The target was methylated-DNA--[protein]-cysteine S-methyltransferase from Candidatus Aerophobetes.

Target sequence: MHDFLKLKLSPYWIGAVSEKGKLVKISVCYSQKDLYRSLGAALKEQTGSSSFLKRLKQDLLSYWQGERVDFTNYSLKLDRYSSFQRKVWRLTQEIPYGEVRSYKWIAKRLGSKGYRAVGQVLAHNPFPLIIPCHRVIREDKSLGGFSAGIEIKRKLLRKERINLACLYE

Starting nanobody sequence: QVQLQESGGGLVQAGGSLRLSCAASGFTFKILYMGWYRQAPGKEREFVAAINSKGKTDYADSVKGRFTISRDNAKNTVYLQMNSLKPEDTAVYYCAAFAREGDRYVVYWGQGTQVTVSS

The two are predicted to dock like this:
Amino acid sequence: MHDFLKLKLSPYWIGAVSEKGKLVKISVCYSQKDLYRSLGAALKEQTGSSSFLKRLKQDLLSYWQGERVDFTNYSLKLDRYSSFQRKVWRLTQEIPYGEVRSYKWIAKRLGSKGYRAVGQVLAHNPFPLIIPCHRVIREDKSLGGFSAGIEIKRKLLRKERINLACLYE
Amino acid sequence: QVQLQESGGGLVQAGGSLRLSCAASGFTFKILYMGWYRQAPGKEREFVAAINSKGKTDYADSVKGRFTISRDNAKNTVYLQMNSLKPEDTAVYYCAAFAREGDRYVVYWGQGTQVTVSS
């Protein structure tokens, strides 16, 4: 049985889908239409909120207010993802609130040959915020990819008191 | 050991000026930018201003035109000139340094200095 959360955190919309106490997907979007496109039309017809999603809602509200929130205690449904994807996400979850790491940092720990492969995994993160891919940046002049778009990545880092405007030339 | 030492806070009348200083020491790695955040009672810590090693600046909208950030690269020190101060500028002001330590990027914080603007 799927349970759904839909929450406006201005100027964005956040949705989550859970099944039996595990997160299936989270999306951060500019509109409700985009949210339904990402998570499915069933999100419109919410049947109720589990205690699991009620806790997530409170954590998201606190995070949006600028509070330090630990999202590492949420169980994720990972059975459909590759071993490589899971390893990248696990390492990304080790990055503390208010810190960032490079794509090179991730790749080194995996023994991986390619930053591009790591970048693709992080750009298609199905659990933004919970897997904090916004905390992974390029060493050069770019922010890298982010599943919900670059402007949302910049906003999340600013909430964690990281100003990237002066990082680049 | 890494240290950020703030100075220049205090009590000032509305319309007055203050100049904050923050000296960075003990960094063996590159500081990419330095800046100021502030926190009023009951509010989240918010961005005020930042400056990078090449002099590029960024300001919160609420302080543009009134506050000026500057840097002395030789002393690893940043300054915040605060003019036309308002009671709503009352806060603890924190110096921050964003540093690269190998492939880690870390924000370091000072202890904070109180700025109080009386009406």

All structures and binding effects described here were computed, not measured.

Trial 1 changed K to Y at position 56, in the binder's CDR2, and predicted binding was weaker than for the starting design, which remained the parent (the best design so far). K56 had hydrogen-bonded to the backbone of target A165. The variant could not be placed reliably, so the tyrosine's contacts were unknown.

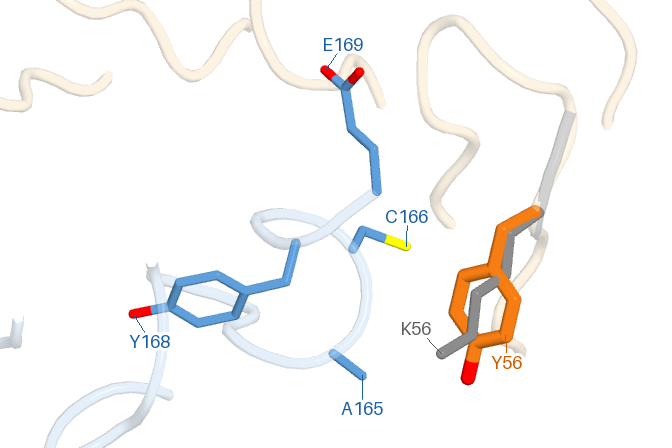
K to Y at position 56, with the old side chain in gray, the new one in orange, and target A165, C166, Y168 and E169 in blue. In every panel, a dashed line is a polar contact in that particular model; the description keeps to bonds found in a majority of the models.

In trial 2, N to F at position 52 of CDR2 underperformed in silico. The asparagine had rested against target C166, a helix residue, and hydrogen-bonded to its backbone. A phenyl ring cannot make that bond, a plausible cause, although the variant's binding geometry was uncertain.

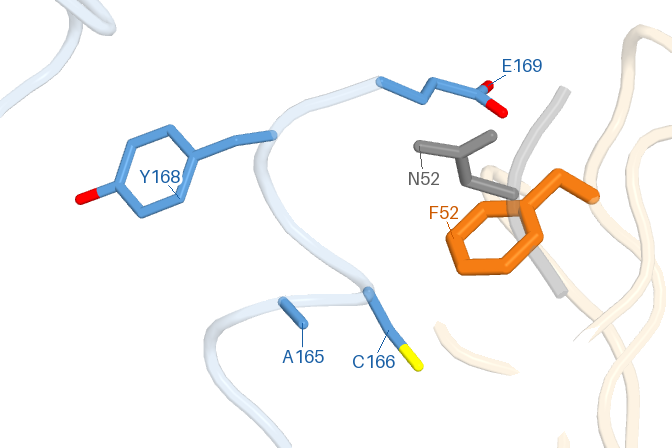
N to F at position 52, beside target A165, C166, Y168 and E169.

Trial 3 combined A to R at position 50 (CDR2) with D to P at position 103 (CDR3), for a predicted loss. A50 had only grazed target C166, whereas D103 had made a backbone-to-backbone hydrogen bond with target S102, a contact with W105 and a salt bridge with K108. Proline lacks both the charge and a backbone NH, and arginine may have been too bulky, but no dependable structure emerged and neither substitution was tested alone.

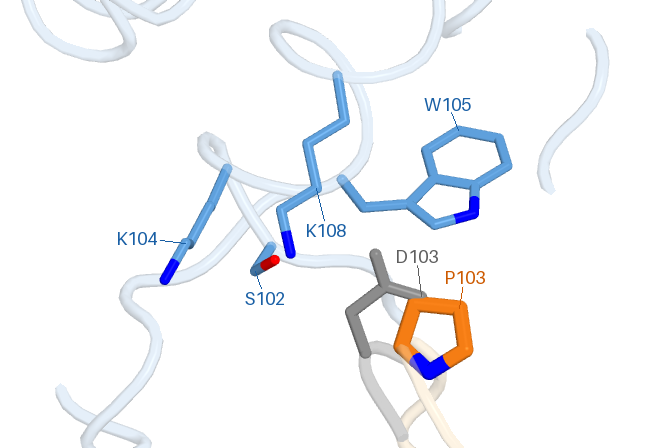
D to P at position 103, with target S102, K104, W105 and K108.

Trial 4, F to I at position 98 with D to G at position 103, both in CDR3, left the design less likely to bind, by the model. F98 had lain against the hydrophobic target residues V100, I162 and L167. The new arrangement was unresolved, but a smaller side chain there, or removal of the acid that paired with target K108, could have been responsible.

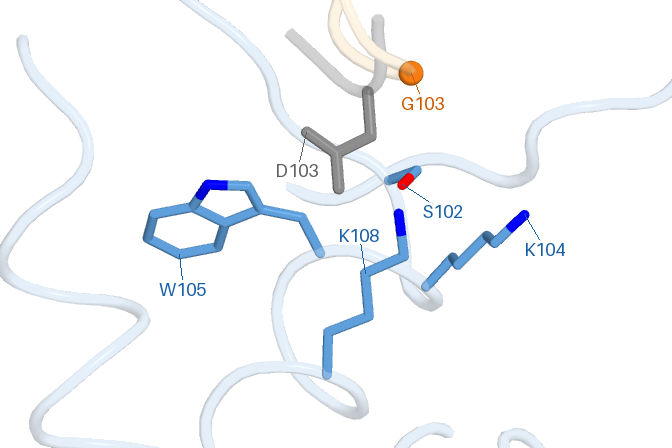
D to G at position 103, overlaid on the parent's pose, with target S102, K104, W105 and K108.

Trial 5 paired N to T at position 52 with Y to R at position 105 (CDR3) and was predicted to destabilize the complex. Y105 had paired its backbone with that of target V100 and contacted V100, R101 and I137. Arginine may have been repelled by R101, or threonine too short to reach target C166; the model gave no clear placement to tell which.

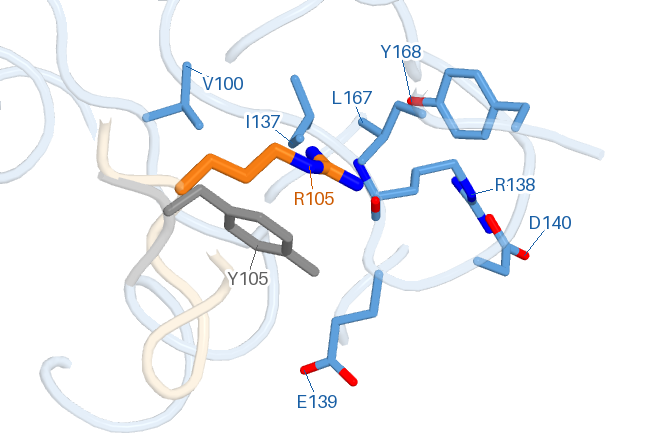
Y to R at position 105, overlaid on the parent's pose, with target residues including V100, I137 and E139.

In trial 6, R to E at position 104 and V to I at position 106, both in CDR3, weakened predicted binding. R104 had formed a salt bridge with target E99 while lying against the like-charged R101, and binder V106 had only brushed E99. Glutamate may have traded one repulsion for another, now with E99, though its position was not established.

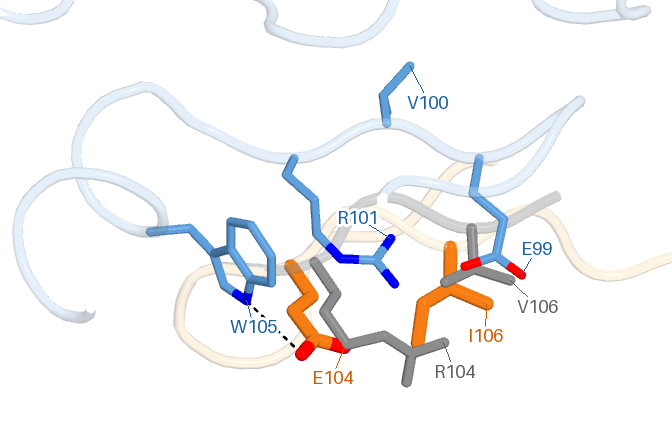
R to E at position 104 and V to I at position 106, with target E99, V100, R101 and W105.

Trial 7 tested D to N at position 103 alone and gave a predicted loss, with no reliable pose. Asparagine keeps roughly the shape of aspartate but not its charge, which suggested that the salt bridge to K108 on the target helix mattered.

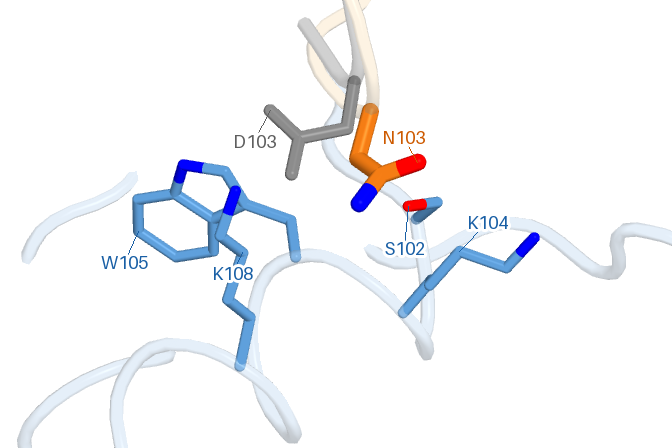
D to N at position 103, near target S102, K104, W105 and K108.

With Y to S at position 33 in CDR1, trial 8 underperformed the parent in silico. Y33 had hydrogen-bonded to the backbone of target N163 and pressed against N163 and C166. Serine was probably too short for either role, and the model settled on no clear binding mode.

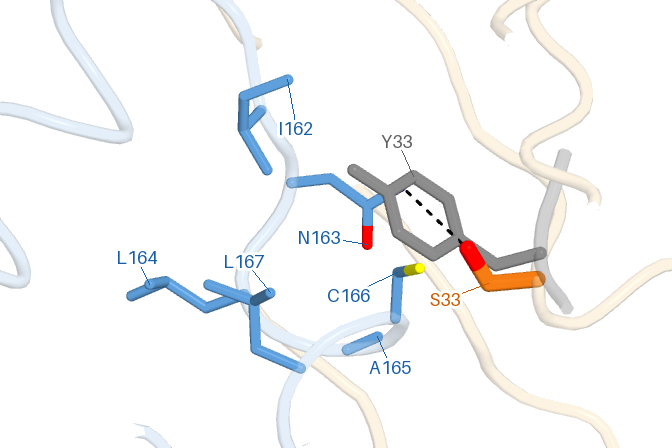
Y to S at position 33, facing target I162 through L167.

Trial 9 made two substitutions, Y to L at position 33 and Y to I at position 105, and predicted binding was weaker. Both kept hydrophobic bulk but gave up a ring and a hydroxyl. Without a trustworthy complex, the loss could not be assigned to the site at target N163 or that at V100.

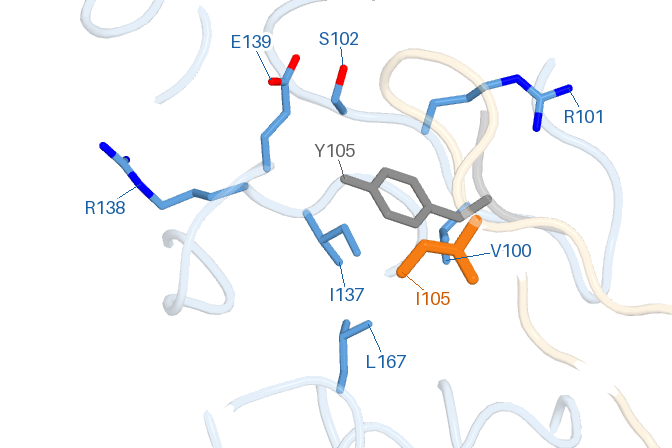
Y to I at position 105, overlaid on the parent's pose, with target residues including V100, R101 and I137.

Trial 10 changed R to I at position 104 and produced a large predicted gain. Isoleucine gave up the salt bridge to target E99 but kept the contact with R101, without placing a positive charge beside it. The neighboring binder D103 gained another hydrogen bond to target S102 and contacts with S102 and K104. Relief of repulsion probably let CDR3 settle closer. This variant became the parent.

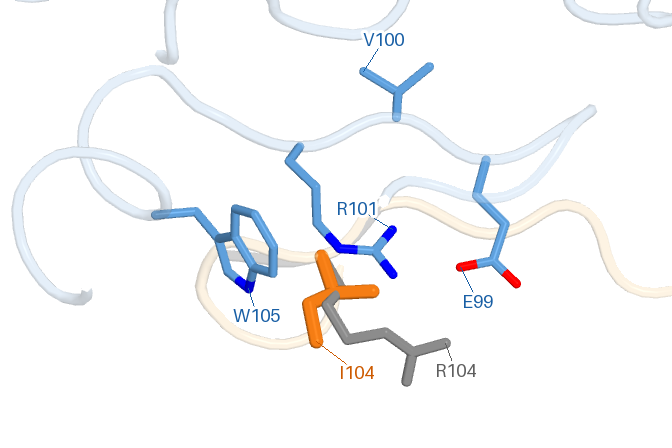
R to I at position 104, with target E99, V100, R101 and W105.

In trial 11, D to K at position 103 made the design far less likely to bind, by the model. The aspartate had bonded to target S102 and paired with K108, despite lying near the acidic E139. Lysine presumably met repulsion from target K104 and K108, although its placement was uncertain.

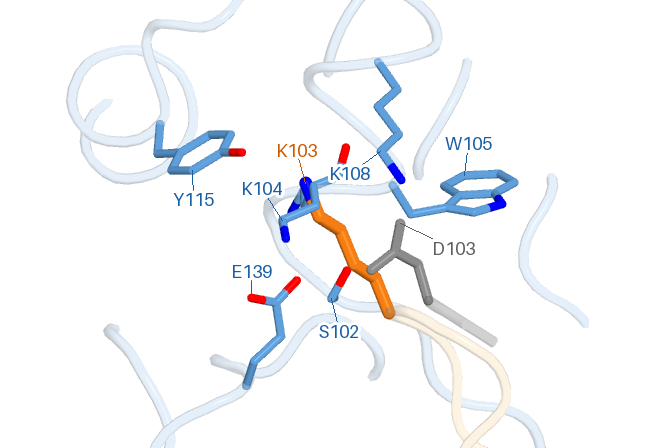
D to K at position 103, overlaid on the parent's pose, with target residues including S102, K104, K108 and E139.

Trial 12 combined K to Y at position 56 with G to D at position 102 (CDR3) and outperformed the parent in silico. K56 had hydrogen-bonded to the backbones of target A165 and E169; Y56 instead lay across A165, C166 and E169. D102, like the glycine, made no persistent target contact. Binder F47 lost its contact with target N163, and binder K54 its salt bridge with E169. Since Y56 alone had been a predicted loss in trial 1, the gain could have depended on D102, the I104 background or both. Both substitutions were carried forward.

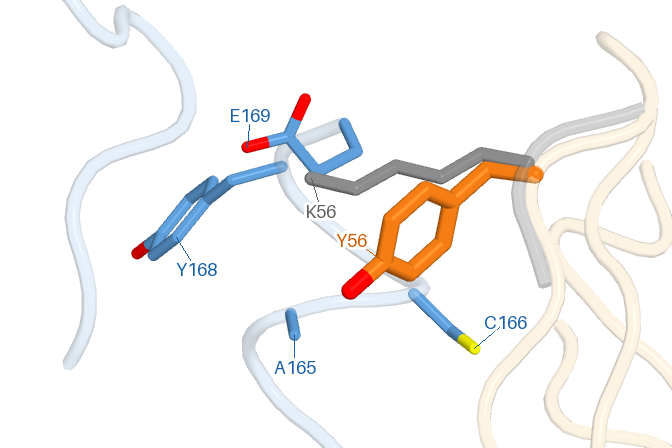
K to Y at position 56, with target A165, C166, Y168 and E169.

Trial 13, Y to A at position 33 with R to S at position 100 (CDR3), was predicted to destabilize the complex severely. Y33 had covered target N163, C166 and L167, and R100 had formed a salt bridge with target E139. The short replacements probably forfeited both sets of contacts, but no credible pose was available to check.

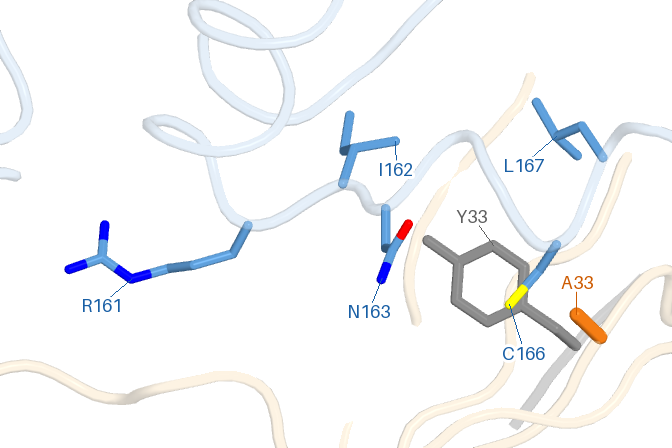
Y to A at position 33, with target R161, I162, N163, C166 and L167.

In trial 14, Y to H at position 33 and Y to P at position 105 brought a large predicted loss. Proline could have broken the backbone pairing with target V100, and histidine may have fallen short of target N163. Their separate effects were unknown, as was the variant's orientation on the target.

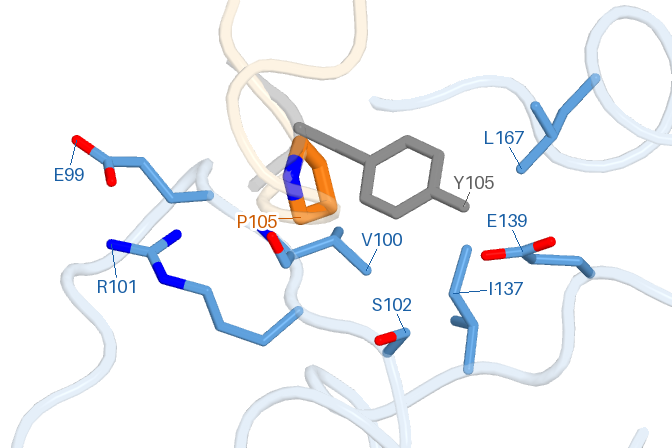
Y to P at position 105, overlaid on the parent's pose, with target residues including V100, R101 and I137.

Trial 15 changed I to R at position 104, and predicted binding was much weaker. Isoleucine had contacted target R101 and W105; arginine put its charge back beside R101 without recovering the E99 salt bridge. Binder Y105 picked up target L167, but binder D103 lost its hydrogen bonds and packing with target S102. This mirrored trial 10 and supported the inference that position 104 influenced how its neighbor was seated.

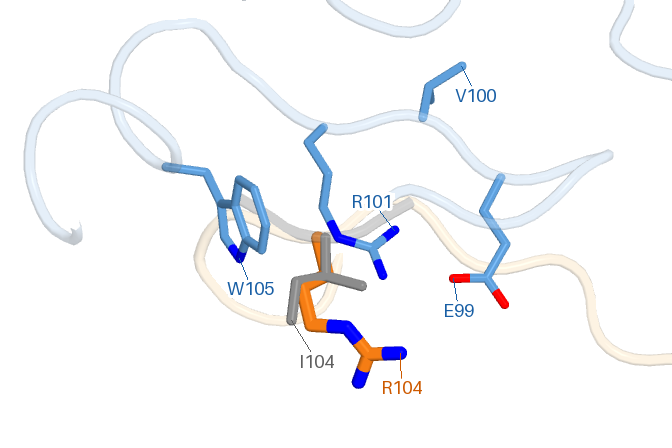
I to R at position 104, with target E99, V100, R101 and W105.

Trial 16, N to P at position 52, underperformed in silico. Proline touched target C166 and L167 but lacked the asparagine's hydrogen bond. Binder Y56 exchanged its packing against target A165 and C166 for a contact with Y168 and a backbone bond to C166, while binder L32 reached target K141. These additions apparently did not make up for the losses.

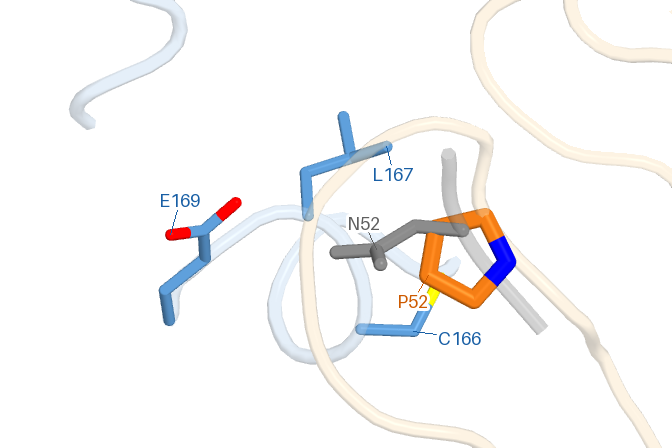
N to P at position 52, with target C166, L167 and E169.

In trial 17, V to N at position 107 of CDR3 made the design far more likely to bind, by the model. Valine had only skimmed target G98, R161 and I162, whereas asparagine hydrogen-bonded to the backbone of R161. Satisfying a polar group on this target loop seemingly outweighed the loss of a salt bridge between framework E44 of the binder and R161. The substitution was kept.

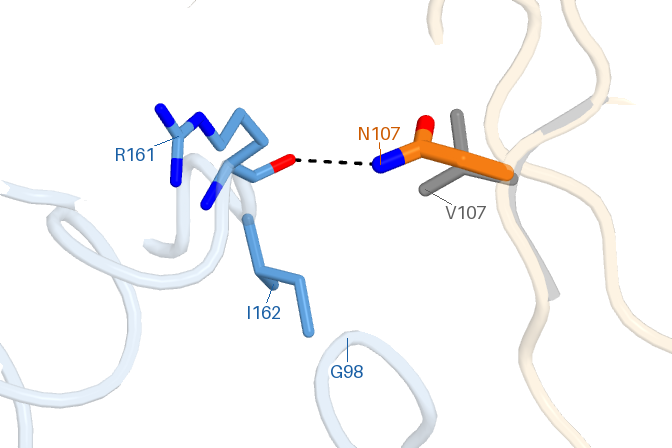
V to N at position 107, with target G98, R161 and I162.

The trial 17 variant was the best overall, with predicted binding far stronger than at the start and a confidently modelled interface. It carried Y56, D102, I104 and N107.

Final sequence: QVQLQESGGGLVQAGGSLRLSCAASGFTFKILYMGWYRQAPGKEREFVAAINSKGYTDYADSVKGRFTISRDNAKNTVYLQMNSLKPEDTAVYYCAAFAREDDIYVNYWGQGTQVTVSS

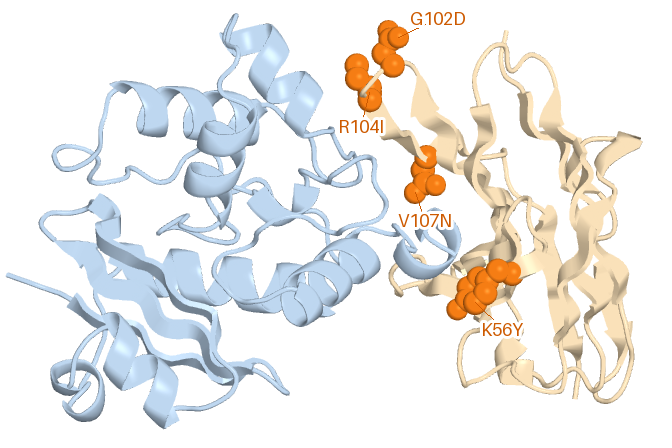
The whole final complex, with the target in pale blue, the binder in pale orange and side chains differing from the start as orange spheres.

Taken together, the predictions favored a CDR3 fitted along target V100 to K108: an acid at binder position 103 for target K108, an uncharged hydrophobic residue at 104 against R101, and tyrosine at 105 with its backbone paired to V100. Along target R161 to L167, they favored side chains that hydrogen-bonded to the backbone, namely binder Y33, N52 and N107. Binder F98 on target I162 and L167, and binder R100 opposite E139, were retained but never tested singly, and Y56 and D102 were favored only as a pair. The binder's framework residues Y37, R45 and W109 engaged target R161 and were not varied. The predictions disfavored removing or reversing the charge at 103, arginine at 104, serine at 33, and phenylalanine or proline at 52. Glutamate at 104 and replacements of Y105 also accompanied predicted losses, though only alongside other substitutions.